# Nanobody variants against a Cohnella YolD-like family protein

The target is a YolD-like family protein from Cohnella.

Target sequence: MRDGSEGKARGDSEFPGLDPQVWEEILRVLLESYGHQTEARFQLYDPFEDCAVIGVVERVDPYNRTFTVDGERFKMVDIIGATVV

Starting nanobody (VHH), numbered sequentially along the chain: QVQLQESGGGLVQPGSSLRLSCAASGFEFFLMNMHWVRQAPGKGPEWVSSITVFGDRTNYATSVKGRFSISRDNPSKTLYLQMNSLRPEDSAVYYCAANSFDDTSRDPDDFDYRGQGTQVTVSS

The two are predicted to dock like this:
Amino acid sequence: MRDGSEGKARGDSEFPGLDPQVWEEILRVLLESYGHQTEARFQLYDPFEDCAVIGVVERVDPYNRTFTVDGERFKMVDIIGATVV
Amino acid sequence: QVQLQESGGGLVQPGSSLRLSCAASGFEFFLMNMHWVRQAPGKGPEWVSSITVFGDRTNYATSVKGRFSISRDNPSKTLYLQMNSLRPEDSAVYYCAANSFDDTSRDPDDFDYRGQGTQVTVSS
Repeated sequence: MRDGSEGKARGDSEFPGLDPQVWEEILRVLLESYGHQTEARFQLYDPFEDCAVIGVVERVDPYNRTFTVDGERFKMVDIIGATVV
Repeated sequence: QVQLQESGGGLVQPGSSLRLSCAASGFEFFLMNMHWVRQAPGKGPEWVSSITVFGDRTNYATSVKGRFSISRDNPSKTLYLQMNSLRPEDSAVYYCAANSFDDTSRDPDDFDYRGQGTQVTVSS
């Protein structure tokens, strides 16, 4: 039984728990969406629900490790997948 | 607790090569442009080189172009400066520095983070 409930808490020590090369690809999608106003889908970790954010990234804050879609701010530590729509 | 930790400096003779490293932690390395800045005694800081977040664009000060090469390894959060054909005028403390991916400044006074530096001395 491997659930991801502790994965969300792990964002405080190492960011994120993903393979660094997978994380680099996620951030590439994030910056493409921000820079070219491309719609993207970000799969967010949630232990109980299929949780995703779909839209154009409006802001990227590398200092607080957040991003904004449709006026709502999200934590980068929660992203476990990303694709361009 | 952002940390930038340079290493690889030393005392060398003219014409020698050195490779500097900068280990980064405490911030999202992949979202930061990275830079090398140097400062000789009694002078202001001098921008040396920059590399963008994907490593696909590099820029160099005229005084080092053709001799220095900047690179980064994003998985290991490490920045490098390969310095070839070193000259006495390259003697300085070398710092790595960082600013946001969307900031195009090369002004050392505009960088958000800077390390403690590593001494490079080229003695004839």

All structures and effects described here are predictions, and none rests on a measurement.

## 1. E28Q/D112R

The candidate E28Q/D112R, with one mutation in CDR1 and one in CDR3, ranks worse than the starting design. Originally, binder Glu28 hydrogen-bonds to target Trp23 and lies against target Leu27, while binder Asp112 rests on target Tyr63 and hydrogen-bonds to it. With both carboxylates gone and a positive charge added, the model cannot place the nanobody reliably. Either mutation could be responsible, and the starting sequence remains the working design.

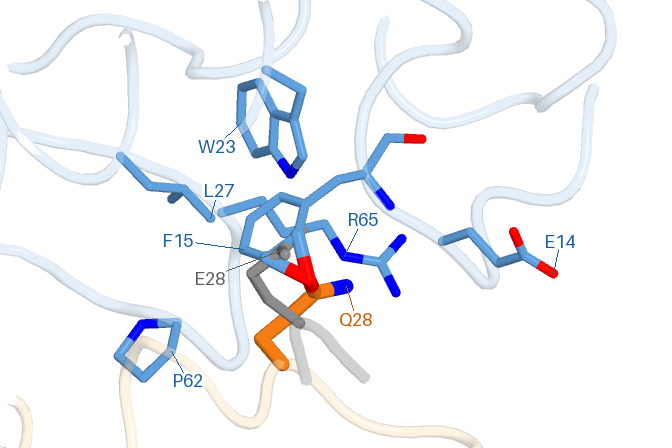
Close-up of E28Q, with the old side chain in gray, the new one in orange and target residues, including Trp23, Leu27 and Arg65, in blue. In every panel, a dashed line is a polar contact in that particular model; a bond that most other predictions lack is treated as absent in the text.

## 2. F101M

F101M, in CDR3, is predicted to be deleterious. The ring of binder Phe101 sits on a hydrophobic patch formed by target Leu31, Tyr34 and Val60, whereas the methionine variant has no well-defined binding mode. Methionine is also nonpolar, so hydrophobicity alone seems insufficient here. A flexible chain may cover the patch less well than a flat ring.

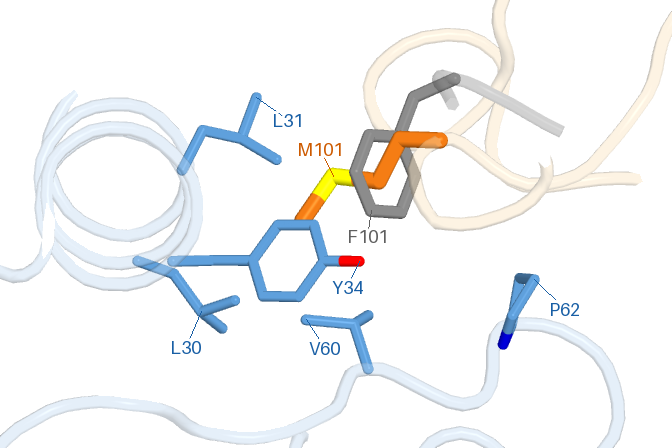
F101M is shown with target Leu31, Tyr34, Val60 and Pro62.

## 3. E28T/F30L

Together, the CDR1 mutations E28T/F30L are predicted to be neutral. Binder Thr28 loses the hydrogen bond to target Trp23 and the contact with Leu27, and only grazes target Phe15, Pro62 and Arg65. Binder Phe30 lies against target Glu24 and Leu27, of which the new leucine keeps only Leu27.

Elsewhere, binder Met32 comes away from target Pro62, and binder Ser100 and Tyr113 from target Tyr63. The contacts do not explain why the ranking holds despite these losses. The pair is not carried forward.

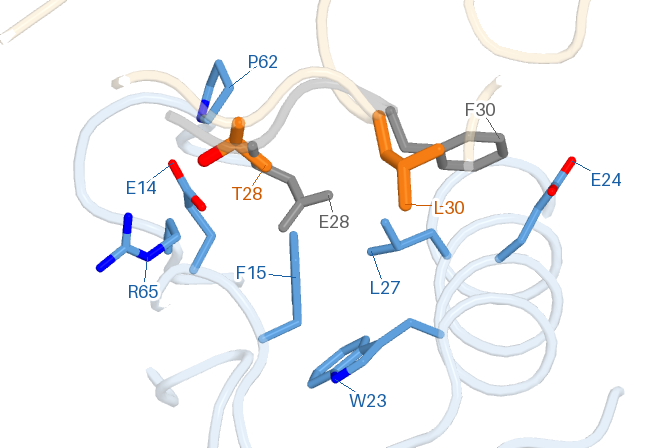
E28T/F30L appears among target residues including Phe15, Trp23, Glu24, Leu27, Pro62 and Arg65.

## 4. F101W

With F101W, the nanobody is less likely to bind, by the model. Tryptophan keeps an aromatic side chain at the position that faces target Leu31, Tyr34 and Val60, yet no dependable complex emerges. Its larger double ring may fit poorly in a space that accommodates phenylalanine.

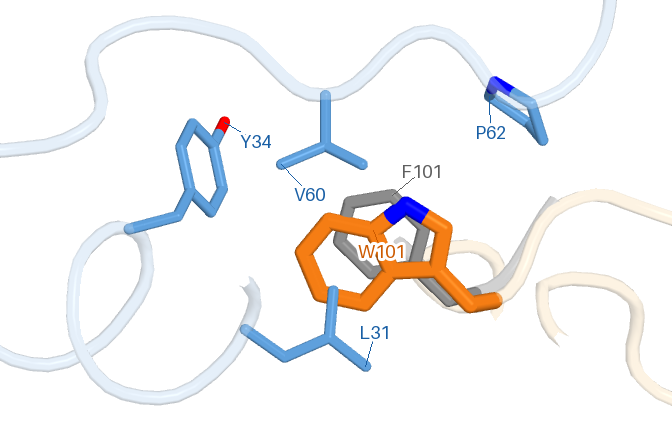
Target Leu31, Tyr34, Val60 and Pro62 are drawn around F101W.

## 5. F101S

The F101S candidate underperforms the working design in silico. A small, polar serine replaces the ring that covers target Leu31, Tyr34 and Val60, and the placement of the binder becomes uncertain. The likely cost is the loss of buried nonpolar surface.

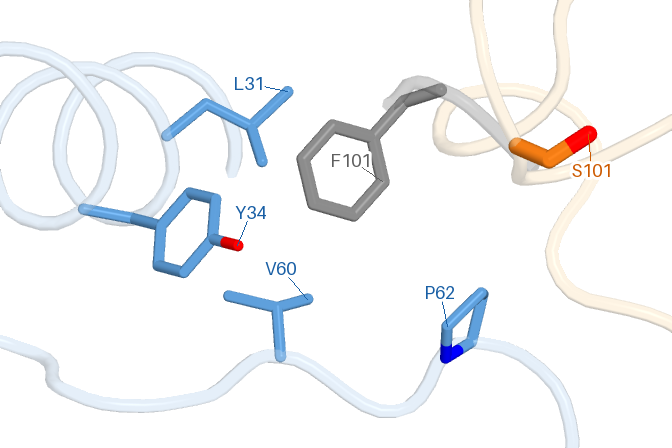
The F101S variant is laid onto the working design's pose, beside target Leu31, Tyr34, Val60 and Pro62.

## 6. F30L

On its own, F30L ranks better and becomes the working design. Binder Leu30 meets the same helical target residues as the phenylalanine, Glu24 and Leu27, and binder Phe101 now also reaches target Pro62. The smaller side chain may let the loops settle more closely while still giving target Leu27 a nonpolar partner.

Candidate 3 contains the same mutation and shows no gain, which suggests that E28T cancels the benefit there.

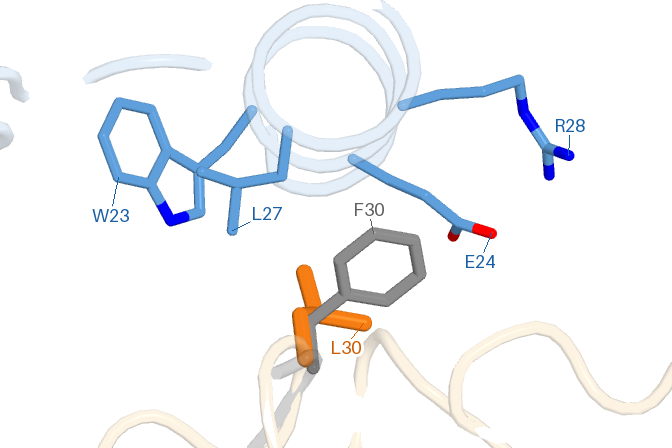
F30L is shown with target Trp23, Glu24, Leu27 and Arg28.

## 7. E28W/D112F

E28W/D112F is predicted to be strongly deleterious relative to the working design, which now carries Leu30. Bulky aromatics replace the two binder carboxylates that hydrogen-bond to target Trp23 and Tyr63, and the model finds no convincing way to dock the result. Lost hydrogen bonds and crowding are both plausible causes, but the effects of the two mutations cannot be separated.

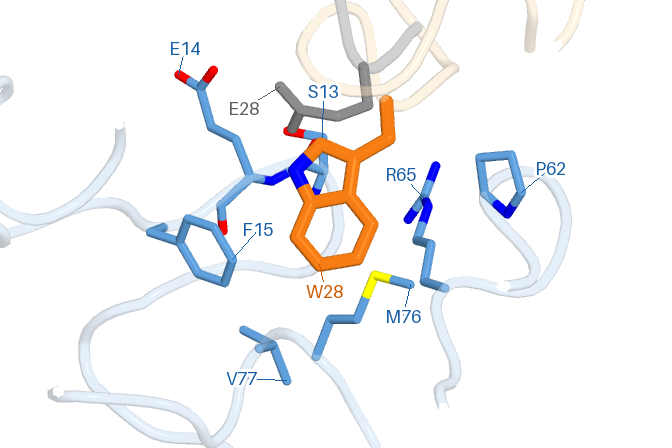
E28W appears with target residues including Phe15, Pro62, Arg65 and Met76.

## 8. F27I/F101K

Combining F27I in CDR1 with F101K in CDR3 makes the nanobody much less likely to bind, by the model. In the working design, binder Phe27 only brushes target Arg65, while binder Phe101 lies against target Leu31, Tyr34, Val60 and Pro62. The variant gives no trustworthy structure for comparison. Burying a charged lysine in that patch would probably be costly, though F27I may contribute too.

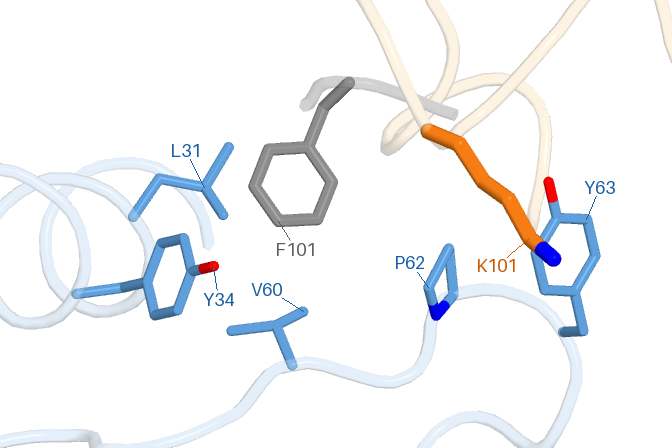
F101K is overlaid on the working design's pose, with target Leu31, Tyr34, Val60, Pro62 and Tyr63.

## 9. E28N

The single mutation E28N ranks far worse. Binder Glu28 provides a hydrogen bond to target Trp23 and a contact with target Leu27, and with asparagine the binding mode is unresolved. Asparagine is uncharged and one carbon shorter, so glutamate's reach, its charge or both may matter. Threonine also appears unfavorable here, although the contacts do not show why it still allows a defined complex in candidate 3.

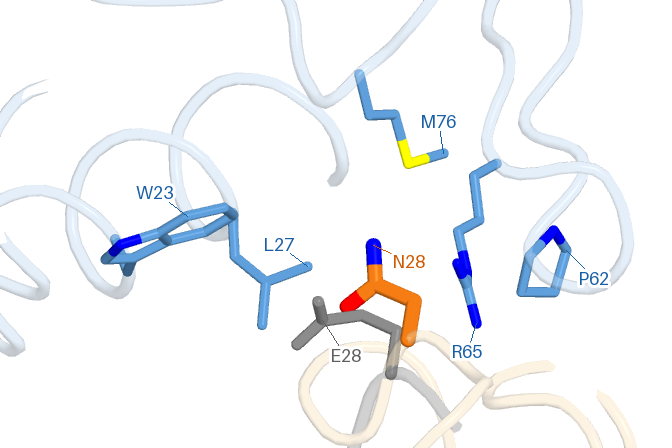
Target Trp23, Leu27, Pro62, Arg65 and Met76 are drawn around E28N.

## 10. D56R/F101H

In silico, D56R/F101H underperforms by a wide margin. Binder Asp56, in CDR2, has no persistent contact with the target, whereas binder Phe101 covers the patch around target Tyr34 and Val60. The double mutant cannot be positioned with confidence. Histidine's smaller, more polar ring is the likelier cause, given the other results at position 101, but the charge reversal at position 56 is not tested alone.

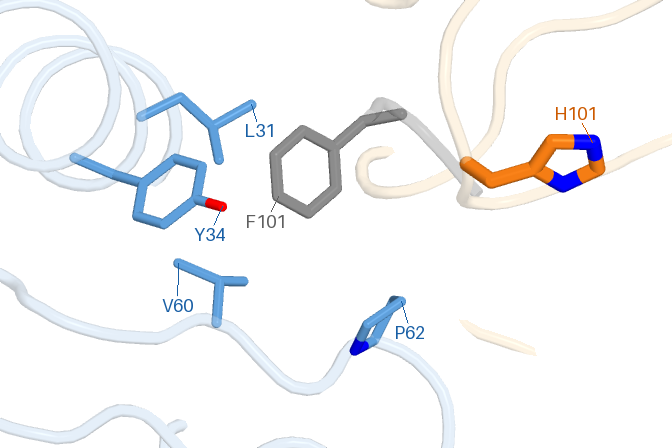
F101H is superimposed on the working design's pose, next to target Leu31, Tyr34, Val60 and Pro62.

## 11. F54Y

F54Y, in CDR2, is predicted to be deleterious. Binder Phe54 lies along target Glu24, Arg28 and Leu31, while the tyrosine makes only glancing contact with the last two. The added hydroxyl may keep the ring from sitting closely on this helical surface, because it needs room and a polar partner. Binder Ser100 gains a backbone hydrogen bond to target Tyr63, which apparently does not compensate.

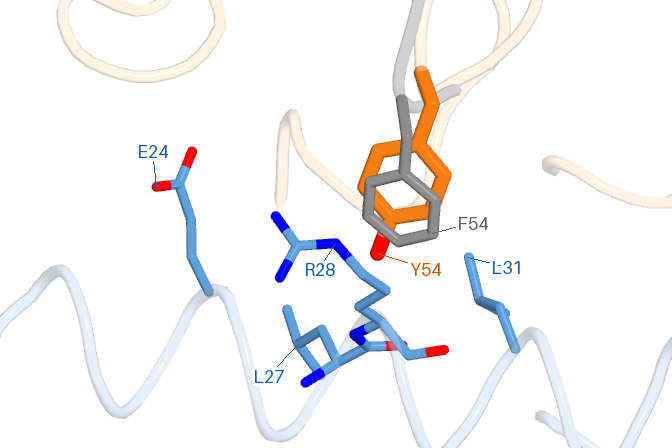
F54Y is shown with target Glu24, Leu27, Arg28 and Leu31.

## 12. F27G

The F27G candidate ranks far worse than the working design. Binder Phe27 has only marginal contact with target Arg65, yet the glycine variant has no reliable placement, so direct contacts do not account for the size of the effect. One possibility is that the ring supports the shape of CDR1, and that glycine loosens the loop carrying binder Glu28, Leu30 and Leu31.

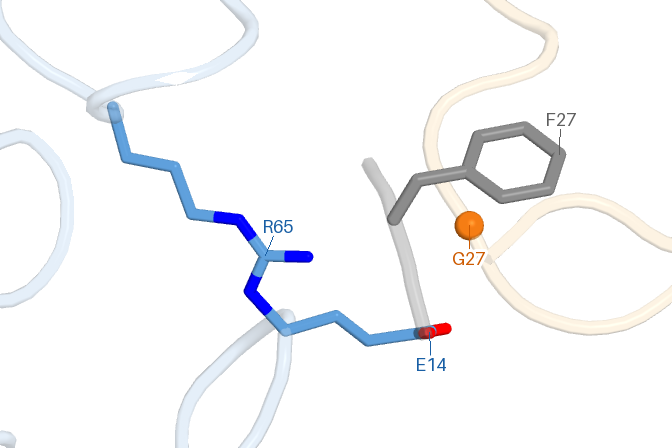
F27G appears with target Glu14 and Arg65.

## 13. M32F

With M32F in CDR1, the candidate outperforms the working design in silico by a large margin. Before the mutation, binder Met32 touches only target Tyr63, whereas Phe32 lies against both Pro62 and Tyr63 in that target loop. Aromatic rings pair well with proline and tyrosine rings, and phenylalanine has less flexibility to lose than methionine, which may explain the gain.

Binder Ser100 loses its contact with target Tyr63, evidently an affordable loss. The working design now carries F30L/M32F.

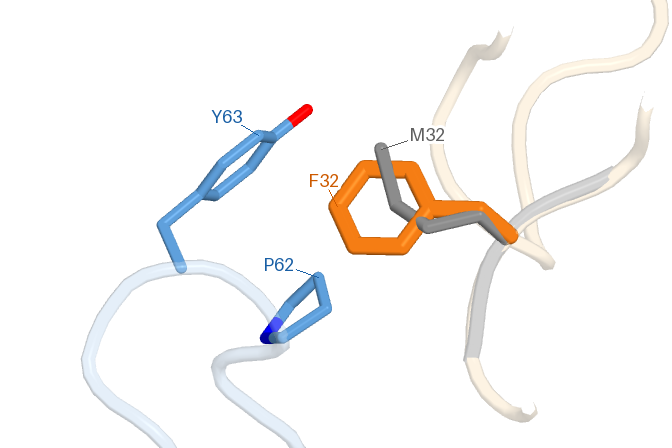
Target Pro62 and Tyr63 are drawn beside M32F.

## 14. F101L

By the model, F101L leaves the nanobody far less likely to bind. Binder Leu101 touches the same target residues as the phenylalanine (Leu31, Tyr34, Val60 and Pro62), and binder Ser100 even regains target Tyr63. The contacts therefore do not explain the drop. Taken with the other replacements at this position, the result suggests that the patch favors the particular size and flat shape of a phenyl ring.

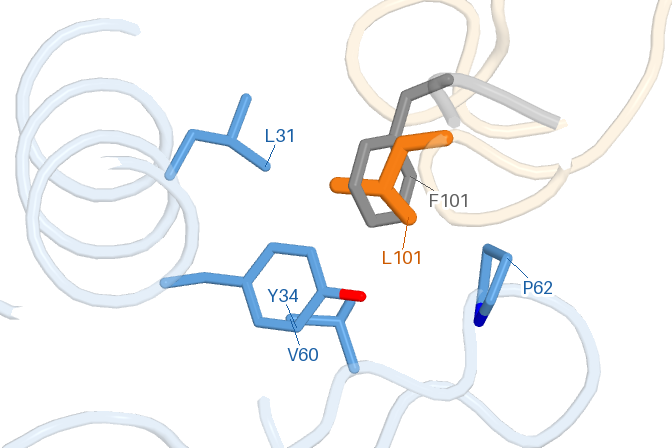
F101L is shown with target Leu31, Tyr34, Val60 and Pro62.

## 15. V53F

The CDR2 mutation V53F ranks worse. Binder Val53 scarcely reaches target Leu31, and phenylalanine makes fuller contact with it. However, the neighboring binder Phe54 loses its contact with target Glu24. The added bulk may be shifting a ring that is already well placed, and the working design keeps valine.

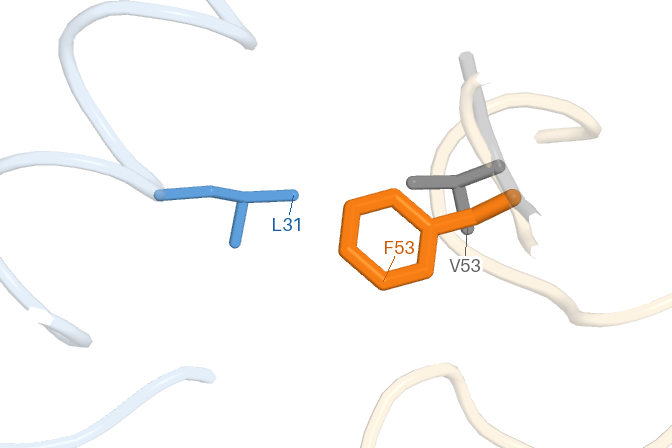
V53F appears next to target Leu31.

## 16. R57T/D112I

R57T/D112I is predicted to be beneficial, and both mutations join the working design. Binder position 57, in CDR2, makes no lasting target contact as either arginine or threonine. In CDR3, Ile112 gives up the aspartate's hydrogen bond to target Tyr63 but stays against that residue. Binder Leu31 and Phe54 each gain contact with target Leu27.

A nonpolar side chain may suit the tyrosine ring, although neither mutation is tested alone and the credit belongs to the pair. The hydrogen bond from position 112 does appear dispensable in this setting.

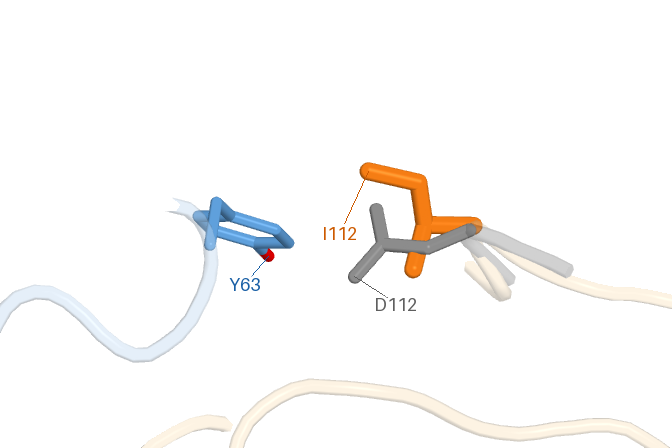
D112I is shown with target Tyr63.

## The final design and what the predictions favor

The best design overall carries F30L/M32F/R57T/D112I. It ranks far better than the starting nanobody, and its interface is predicted with confidence.

Final sequence: QVQLQESGGGLVQPGSSLRLSCAASGFEFLLFNMHWVRQAPGKGPEWVSSITVFGDTTNYATSVKGRFSISRDNPSKTLYLQMNSLRPEDSAVYYCAANSFDDTSRDPDDFIYRGQGTQVTVSS

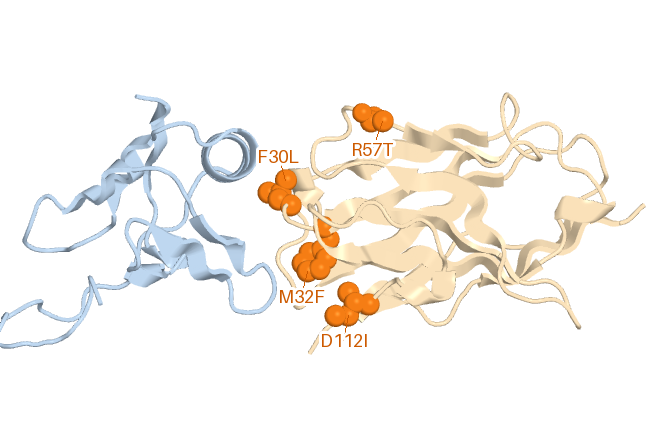
The whole final complex, with the target in pale blue, the binder in pale orange and the side chains that differ from the start as orange spheres.

The predictions favor a largely hydrophobic binder surface that spans the target's helical face, from Trp23 to Tyr34, and its Pro62–Tyr63 loop. Three binder phenylalanines are central. Phe101 covers target Leu31, Tyr34, Val60 and Pro62; Phe54 lies along target Glu24, Leu27, Arg28 and Leu31; and Phe32 meets target Pro62 and Tyr63.

Around these rings, leucine is preferred to phenylalanine at binder position 30, and binder Leu31 bridges target Leu27, Leu31, Pro62 and Met76. Binder Ile112 and Tyr113 rest on target Tyr63, with the isoleucine supported only in combination with Thr57. The polar contact to preserve is the hydrogen bond from binder Glu28 to target Trp23. Binder Phe27 is also worth keeping, possibly for the shape of CDR1.

The predictions argue against replacing binder Phe101, even with another hydrophobic or aromatic residue. They also disfavor a shorter, uncharged side chain at position 28, glycine at 27, a bulky ring at 53 and an added hydroxyl at 54.